Shaping a minibinder against KGY43_08260

How can a small protein grip a surface that mixes charged side chains, hydrophobic patches and the exposed backbone of a strand? Polar groups give up water when buried and need well-placed partners in return, while nonpolar groups need a close fit. This site on protein KGY43_08260, from Halobacteriaceae, poses both problems to an 80-residue minibinder.

Target sequence, possibly one domain of the protein: MTLGSRVELTESHGSWAVSFARRVIESVVKTGNPPPKPEDVDGVFEIERGAFVTLRKNGRLRGCIGRPTPEQSAIKAIRAAAVEAATNDPRFPPVSESELSTVTVEVSILTPPKEVTPVDSEAITVGQDGLIVQRNDRSGLLLPQVPADQSWDAETFLTKTCKKAGLQGDCWQQPDTTVLQFRAQVFEETEPNGPIERVGLTEQQN

Starting binder: MNKNFKVRNVKEEDGIVRVEIFNEESSYVADVKVEGDIVTVKIADPEGGLVVGKFKIDLKSGDIIEQAVDKAVKFLEETQ

In silico complex, binder last:
């Protein structure tokens, strides 16, 4: 199976997503209301996807909220996450209008999760895949950067995702466990309101 | 690892309780949805993880919000 059949975001899509997130944030901070969902949106954003919006100020976290499950279109997920990252992250006060010139915006967009069948280490590409493990009333998710930052191999990644769900490390070998894989594409402003770039995880980006 | 988690900034809106759970080393955002005697806990960690679990609470024991937050704290402890 090739993951190339899943829709990939272009640099232009990433620039649009980050710019849209910033417009949402600025509107809600300045007026109390986010803008309406835009019309003529590229079809890639109408697909149900998880998304995160991250705000940073001087390189430090200023707000980060996500809709990690694909329960709504990417555009709705980004819009909601942007509002909440700016105004409803309990770790931080709401973003003030004066802060808008000092924060950078990052958007992470997840591909729809796809079941891994059969589950083995050869099915998992560290540095590209995120994993979800589900069993009974427990679910755990790890984003693609987690195993890459730790230099884990695929079997370790599977084991750690099981443990993230509060399950035994070998749960991925058991028949009542579902393993799902997805990818994340991350785009960020390099400076407040500045150029938008893709954040690379591995050399597989070519 | 040192657990000693505390909570702050509890906010309930539309059946969802959002709370910060923190200690000296880390800070997490938890969303807890209360539906009858079932709570669904979602906890995002700062390093790129998410955990979801469901738990029962005792409607007769008093403060529903407090029970829901306590389940979230204990769940976080289990997954750390």
């Amino acid at each position: 199976m090739t993951l190339g059949s899943r829709v990939e975001l272009t640099e232009s899509h990433g620039s649009w997503a980050v710019s849209f997130a910033r417009r949402v944030i600025e509107s809600v901070v300045k007026t109390g209301n986010p803008p309406p969902k835009p019309e003529d949106v590229d079809g890639v954003f109408e697909i149900e996807r998880g998304a995160f919006v991250t705000l940073r100020k001087n390189g430090r976290l200023r707000g980060c909220i996500g809709r990690p499950t694909p329960e709504q279109s990417a555009i709705k997920a980004i819009r909601a996450a942007a509002v909440e990252a700016a105004t409803n992250d309990p770790r931080f006060p709401p973003v003030s209008e004066s802060e808008l010139s000092t924060v950078t915006v990052e958007v992470s967009i997840l591909t729809p999760p796809k079941e891994v069948t059969p589950v083995d280490s050869e099915a998992i590409t560290v540095g590209q895949d995120g994993l979800i493990v589900q069993r009974n009333d427990r679910s755990g998710l790890l984003l693609p950067q987690v195993p890459a930052d730790q230099s884990w191999d695929a079997e370790t990644f599977l084991t750690k995702t099981c443990k993230k769900a509060g399950l035994q490390g070998d749960c991925w070998q058991q028949p009542d466990t579902t393993v799902l894989q997805f990818r994340a594409q991350v785009f960020e402003e390099t400076e407040p309101n500045g150029p938008i770039e893709r954040v690379g995880l591995t050399e597989q980006q070519n | 690892m040192n657990k000693n988690f505390k909570v702050r900034n509890v906010k309930e809106e539309d059946g969802i309780v959002r709370v910060e759970i923190f200690n000296e080393e880390s800070s997490y955002v938890a969303d807890v949805k209360v539906e009858g005697d079932i709570v669904t806990v979602k906890i995002a960690d700062p390093e790129g993880g998410l955990v979801v679990g469901k738990f029962k609470i005792d409607l007769k024991s008093g403060d529903i919000i407090e029970q829901a937050v306590d389940k979230a704290v204990k769940f976080l402890e289990e997954t750390q």

All structures and outcomes here are computed rather than measured, so real binding may differ. Each trial modifies the running best, initially the starting binder, and its mutations are carried forward only if predicted binding improves.

1. Q: L50I: keep or toss, binding-wise? A: Keep; predicted binding improves, and L50I enters the running best. Binder position 50, on strand 6, retains its backbone hydrogen bond with target L141 and its contact with target P68, but its packing shifts from target L141 to F52. Isoleucine branches close to the backbone, which generally suits strands, and may fit this hydrophobic patch better.

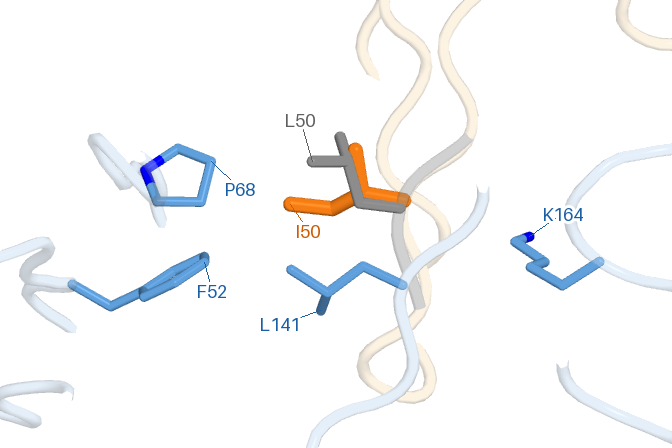
L50I is shown with the old side chain gray, the new one orange, and target F52, P68, L141 and K164 blue. Each close-up shows one of several predicted models, with close polar atoms joined by dashes; the text goes by what most predictions agree on, which may be fewer bonds.

2. Q: Can K11E be regarded as beneficial for engagement of the target? A: No, it is predicted to be highly detrimental. Binder K11, on strand 2, only grazes target N88, yet the variant has no reliable placement on the target. Charge reversal may matter, but this faint contact does not explain the loss.

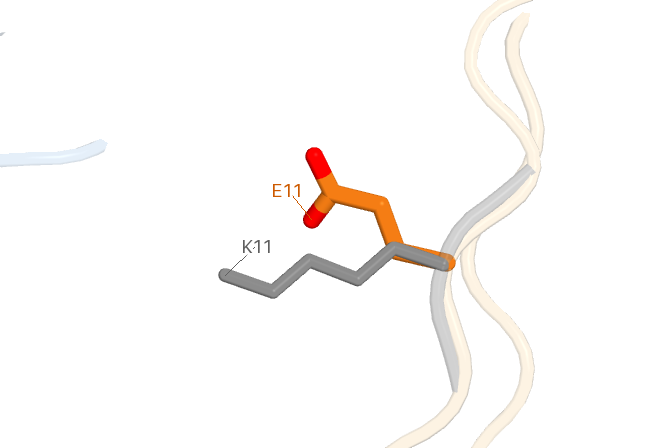
K11E is shown with the old binder laid onto the new pose and no target residue close enough to draw.

3. Q: Is the P46Q/G48M variant worth pursuing for binding? A: No, it is expected to bind far worse. Binder loop residue P46 brushes target R91, and binder G48, on strand 6, bonds backbone to backbone with target L143. After the mutations, the pose is uncertain. Methionine might crowd the strand pairing, or losing proline might loosen the loop; this trial cannot separate the two.

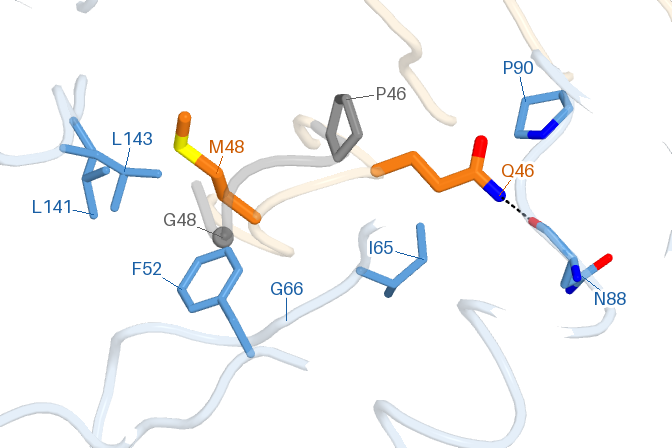
P46Q/G48M is shown with target F52, I65, P90, L141 and L143, the old binder overlaid on the new pose.

4. Q: In what direction, if any, would R18V move binding to the target? A: Sharply downward, by prediction. From strand 3, binder R18 forms a salt bridge with target E84, hydrogen-bonds to the target N88 backbone and lies against target I65 and P90. Valine has neither the reach nor the charge for this, which probably explains why no convincing complex emerges.

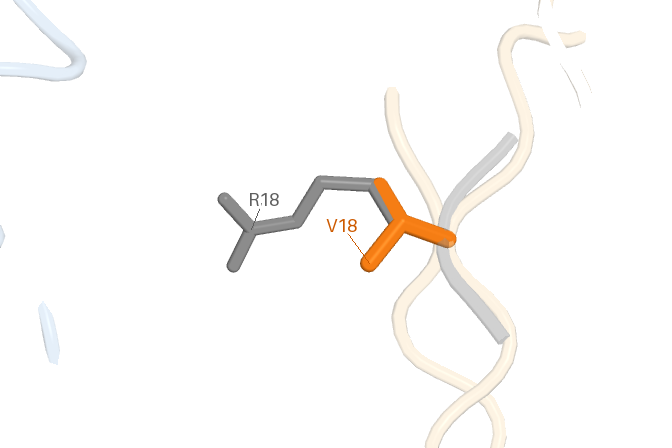
R18V is shown with the old binder superimposed on the new pose and no target residue in range.

5. Q: If the binder carried S27N, would its binding get stronger? A: No, modelled binding would weaken greatly. Binder S27, on strand 4, sits against target R91, whereas the asparagine variant cannot be placed with confidence. The space beside this arginine may admit only a small side chain.

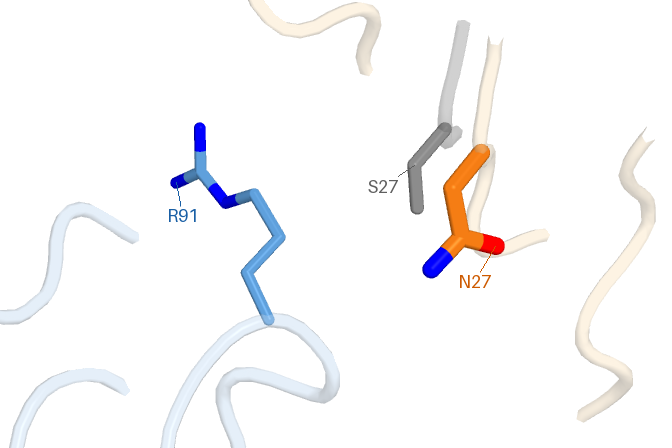
S27N is shown beside target R91.

6. Q: D45E: keep or toss? A: Toss; computed binding worsens markedly. Binder D45, on strand 5, forms a salt bridge with target K164, which glutamate hardly contacts. Binder F55 gains packing against target R138, while binder V51 loses target A165. Since the charge is unchanged, the extra methylene probably misplaces the carboxylate.

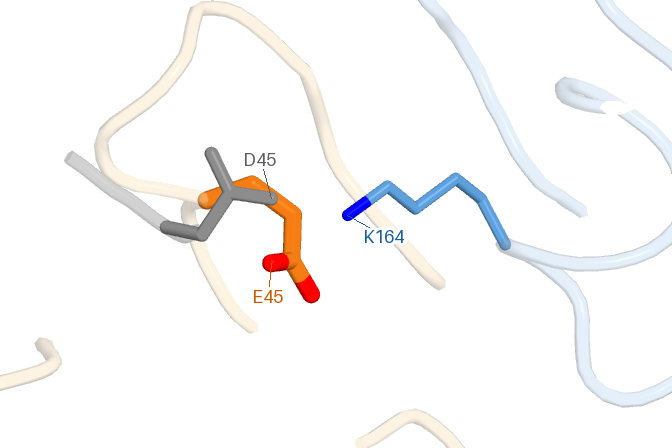
D45E is shown beside target K164.

7. Q: Does E20D count as beneficial for engaging the target? A: No, its predicted effect is severely detrimental. Binder E20, on strand 3, rests against target P90 and R91, and with aspartate the binding arrangement becomes unclear. The shorter side chain may fail to cover the proline while holding its charge near the arginine.

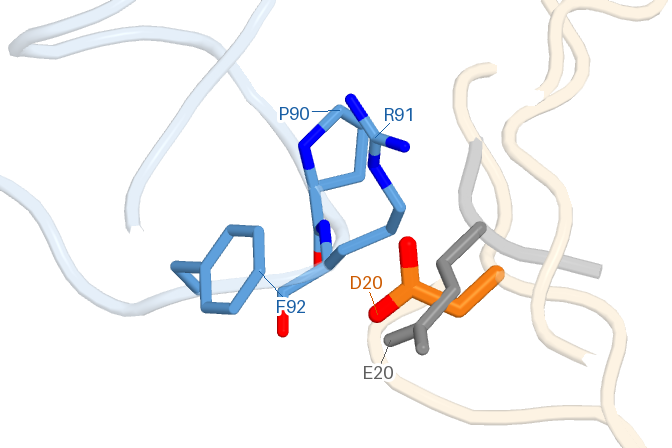
E20D is shown with target P90, R91 and F92.

8. Q: Is E47R worth pursuing for binding? A: No, it is predicted to bind much worse. Either residue in this binder loop merely skims target V146, and binder D45 gains packing against target K164. These contacts leave the decline unexplained.

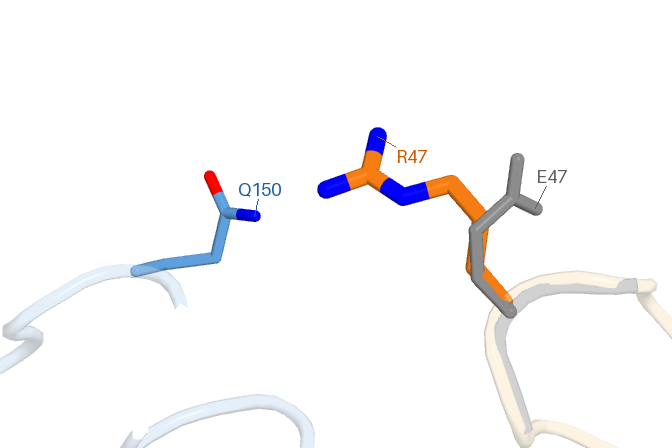
E47R is shown with target Q150.

9. Q: Which way, if any, would E20R move binding? A: Steeply downward, as modelled. Binder E20 lies against target P90 and R91, but the arginine variant finds no dependable pose, perhaps because target R91 repels it. Taken with E20D, this suggests that both length and charge matter here.

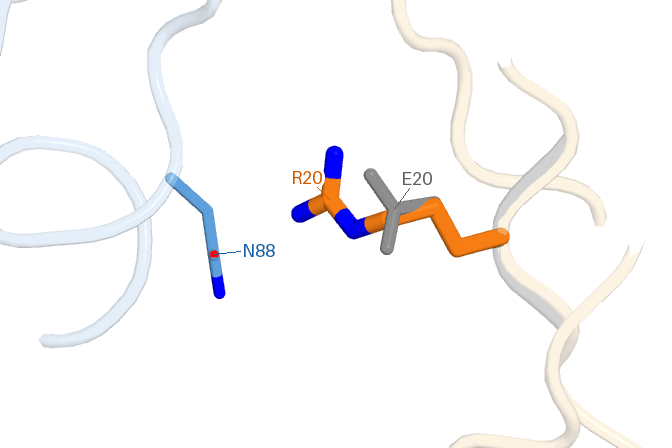
E20R is shown with target N88, the old binder laid onto the new pose.

10. Q: If the binder carried F75Q, would it bind more strongly? A: No, binding is expected to weaken substantially. Binder F75, on helix 1, leans on target R138, and glutamine replaces this packing with a hydrogen bond. Binder K42 gains a salt bridge with target E71, while binder V51 loses target A165. An aromatic face may suit the flat, charged end of arginine better than an amide does.

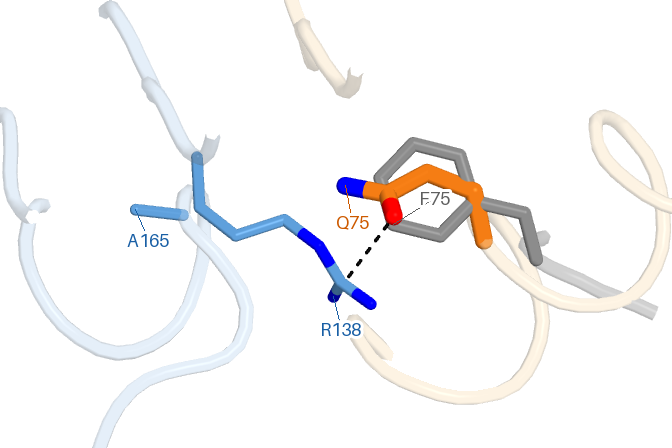
F75Q is shown with target R138 and A165.

11. Q: P46D/G48M: keep or toss, as far as binding goes? A: Toss; predicted binding is far worse. The light contact of binder P46 with target R91 and the backbone bond of binder G48 to target L143 give way to an uncertain pose. Like trial 3, this both removes proline and introduces methionine, so neither can be singled out.

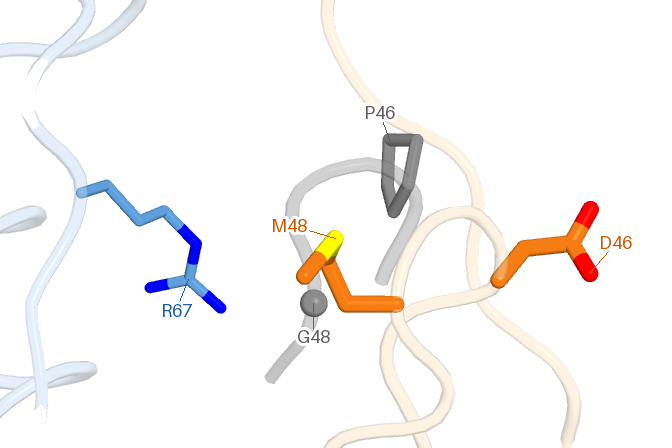
P46D/G48M is shown with target R67, the old binder overlaid on the new pose.

12. Q: Can T79D be considered beneficial for binding? A: No, it is computed to be very harmful. Binder T79, on helix 1, lightly contacts target K163, K164 and G166, and the variant lacks a trustworthy placement. Despite the nearby lysines, aspartate may sit poorly by the backbone carbonyls that end this target helix, though such faint contacts cannot establish that.

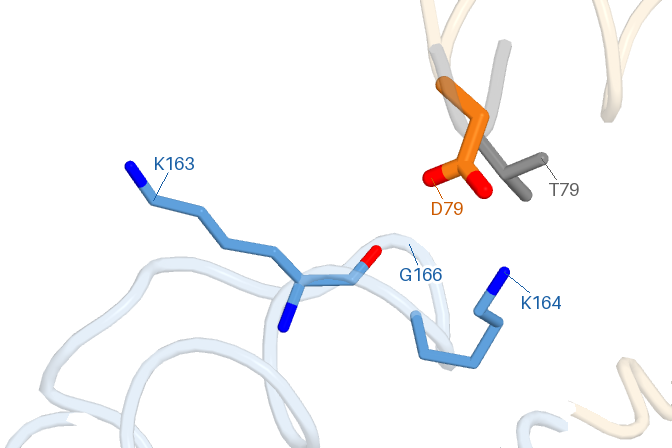
T79D is shown with target K163, K164 and G166.

13. Q: Is the Y28W variant worth pursuing? A: No, its modelled binding is much poorer. Binder Y28, on strand 4, scarcely meets target R91, and with tryptophan the complex is poorly defined. The contacts offer no explanation, although the larger ring might disturb the binder's own packing.

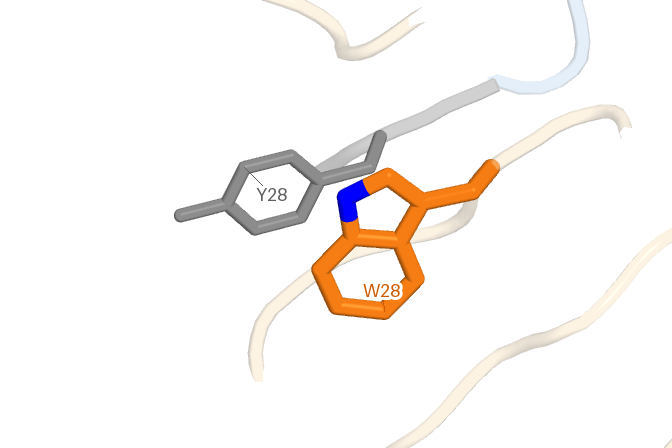
Y28W is shown with no target residue near enough to draw.

14. Q: In what direction, if any, would N9I shift binding? A: Far downward, according to the prediction. Binder loop residue N9 nestles against target P90 and hydrogen-bonds to its backbone. Isoleucine's side chain cannot donate such a bond, which may be why no reliable pose is found.

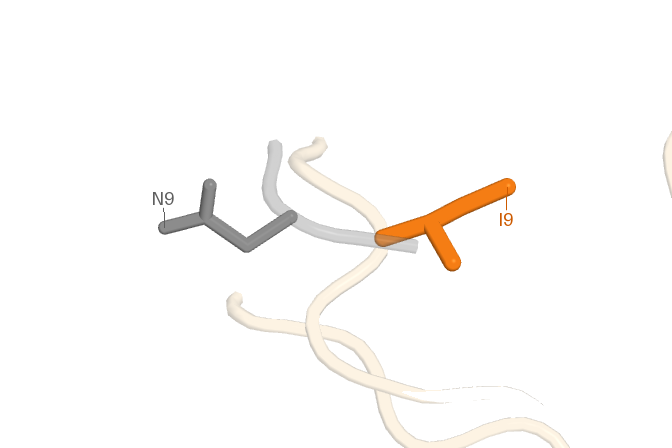
N9I is shown with the old binder superimposed on the new pose and no target residue nearby.

15. Q: With F75W, would binding get stronger? A: No, it is predicted to weaken greatly. Tryptophan preserves the packing against target R138 and adds target A165, but the pose shifts and binder E78 loses its salt bridge to target R138. Alongside F75Q, this suggests that the position suits a ring of phenylalanine's size.

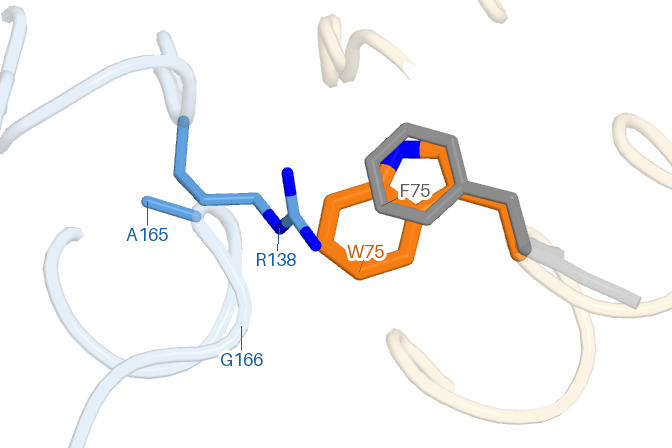
F75W is shown with target R138, A165 and G166.

16. Q: V52T: keep or toss, binding-wise? A: Keep; predicted binding improves greatly, and V52T joins L50I in the running best. Binder position 52, on strand 6, makes the same backbone hydrogen bond with target S139 before and after, so the contacts do not explain the gain. Threonine preserves valine's branched shape, and its hydroxyl may better suit polar surroundings.

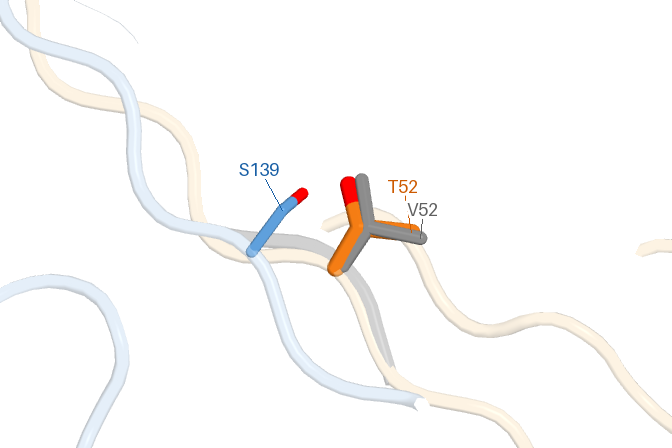
V52T is shown beside target S139.

17. Q: Can A44Q/V51S be regarded as beneficial for engagement of the target? A: Yes, it is predicted to be beneficial, and both mutations are carried forward. On binder strand 5, A44 has no consistent contact, whereas Q44 hydrogen-bonds to the backbone of target C64 and G66. On binder strand 6, V51 lies against target K164 and A165; serine keeps only the former and bonds to its backbone.  Elsewhere, binder F75 gains packing with target A165, and binder T79 with target K164. Binder N9 and R18 lose packing with target P90 and I65 respectively, and binder G48 loses its bond to target L143. The new bonds plausibly outweigh these losses, but neither mutation can be credited alone.

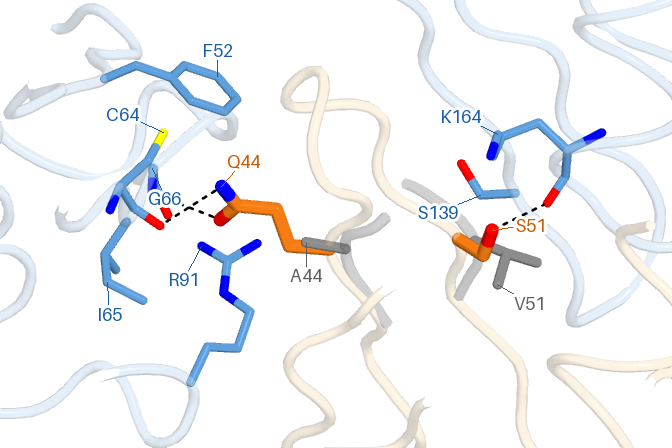
A44Q/V51S is shown with surrounding target residues, including C64, I65, G66 and K164.

The overall best design carries A44Q/L50I/V51S/V52T and is predicted to bind far better than the start, with a confidently modelled interface.

Final binder: MNKNFKVRNVKEEDGIVRVEIFNEESSYVADVKVEGDIVTVKIQDPEGGISTGKFKIDLKSGDIIEQAVDKAVKFLEETQ

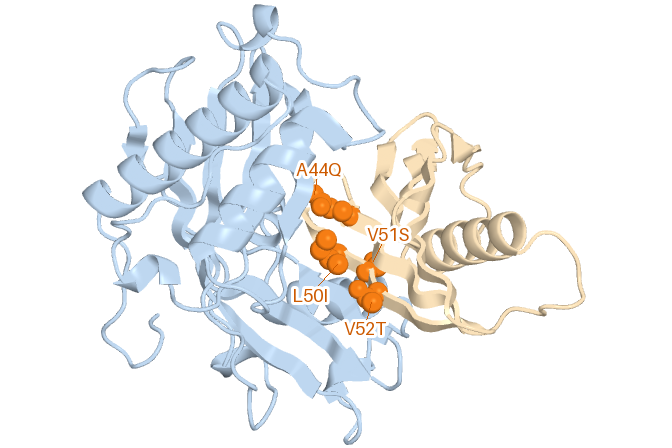
The final complex is shown with the target pale blue, the binder pale orange and the A44Q/L50I/V51S/V52T side chains as orange spheres.

For this target, the predictions favor a binder strand whose positions 50, 52 and 54 pair with the backbone of target L141, S139 and D137. On the binder, they prefer isoleucine at 50, threonine at 52 and, tested only together, glutamine at 44 and serine at 51 as partners for other target backbone groups. Around target P90 and R91, they favor the binder's hydrogen-bonding N9, long and positive R18, long and acidic E20, and small S27. Target K164 is best matched by the short acid of binder D45, and target R138 by the ring of binder F75 with E78 alongside.

The predictions argue against resizing the binder's side chains at 20, 27, 45 and 75, even with similar chemistry, or putting hydrophobic residues at 9 and 18. They also disfavor replacing binder P46 and G48 together, reversing the charge at 11 or 47, enlarging the ring at 28 and adding an acid at 79: a residue with little target contact is not necessarily free to change.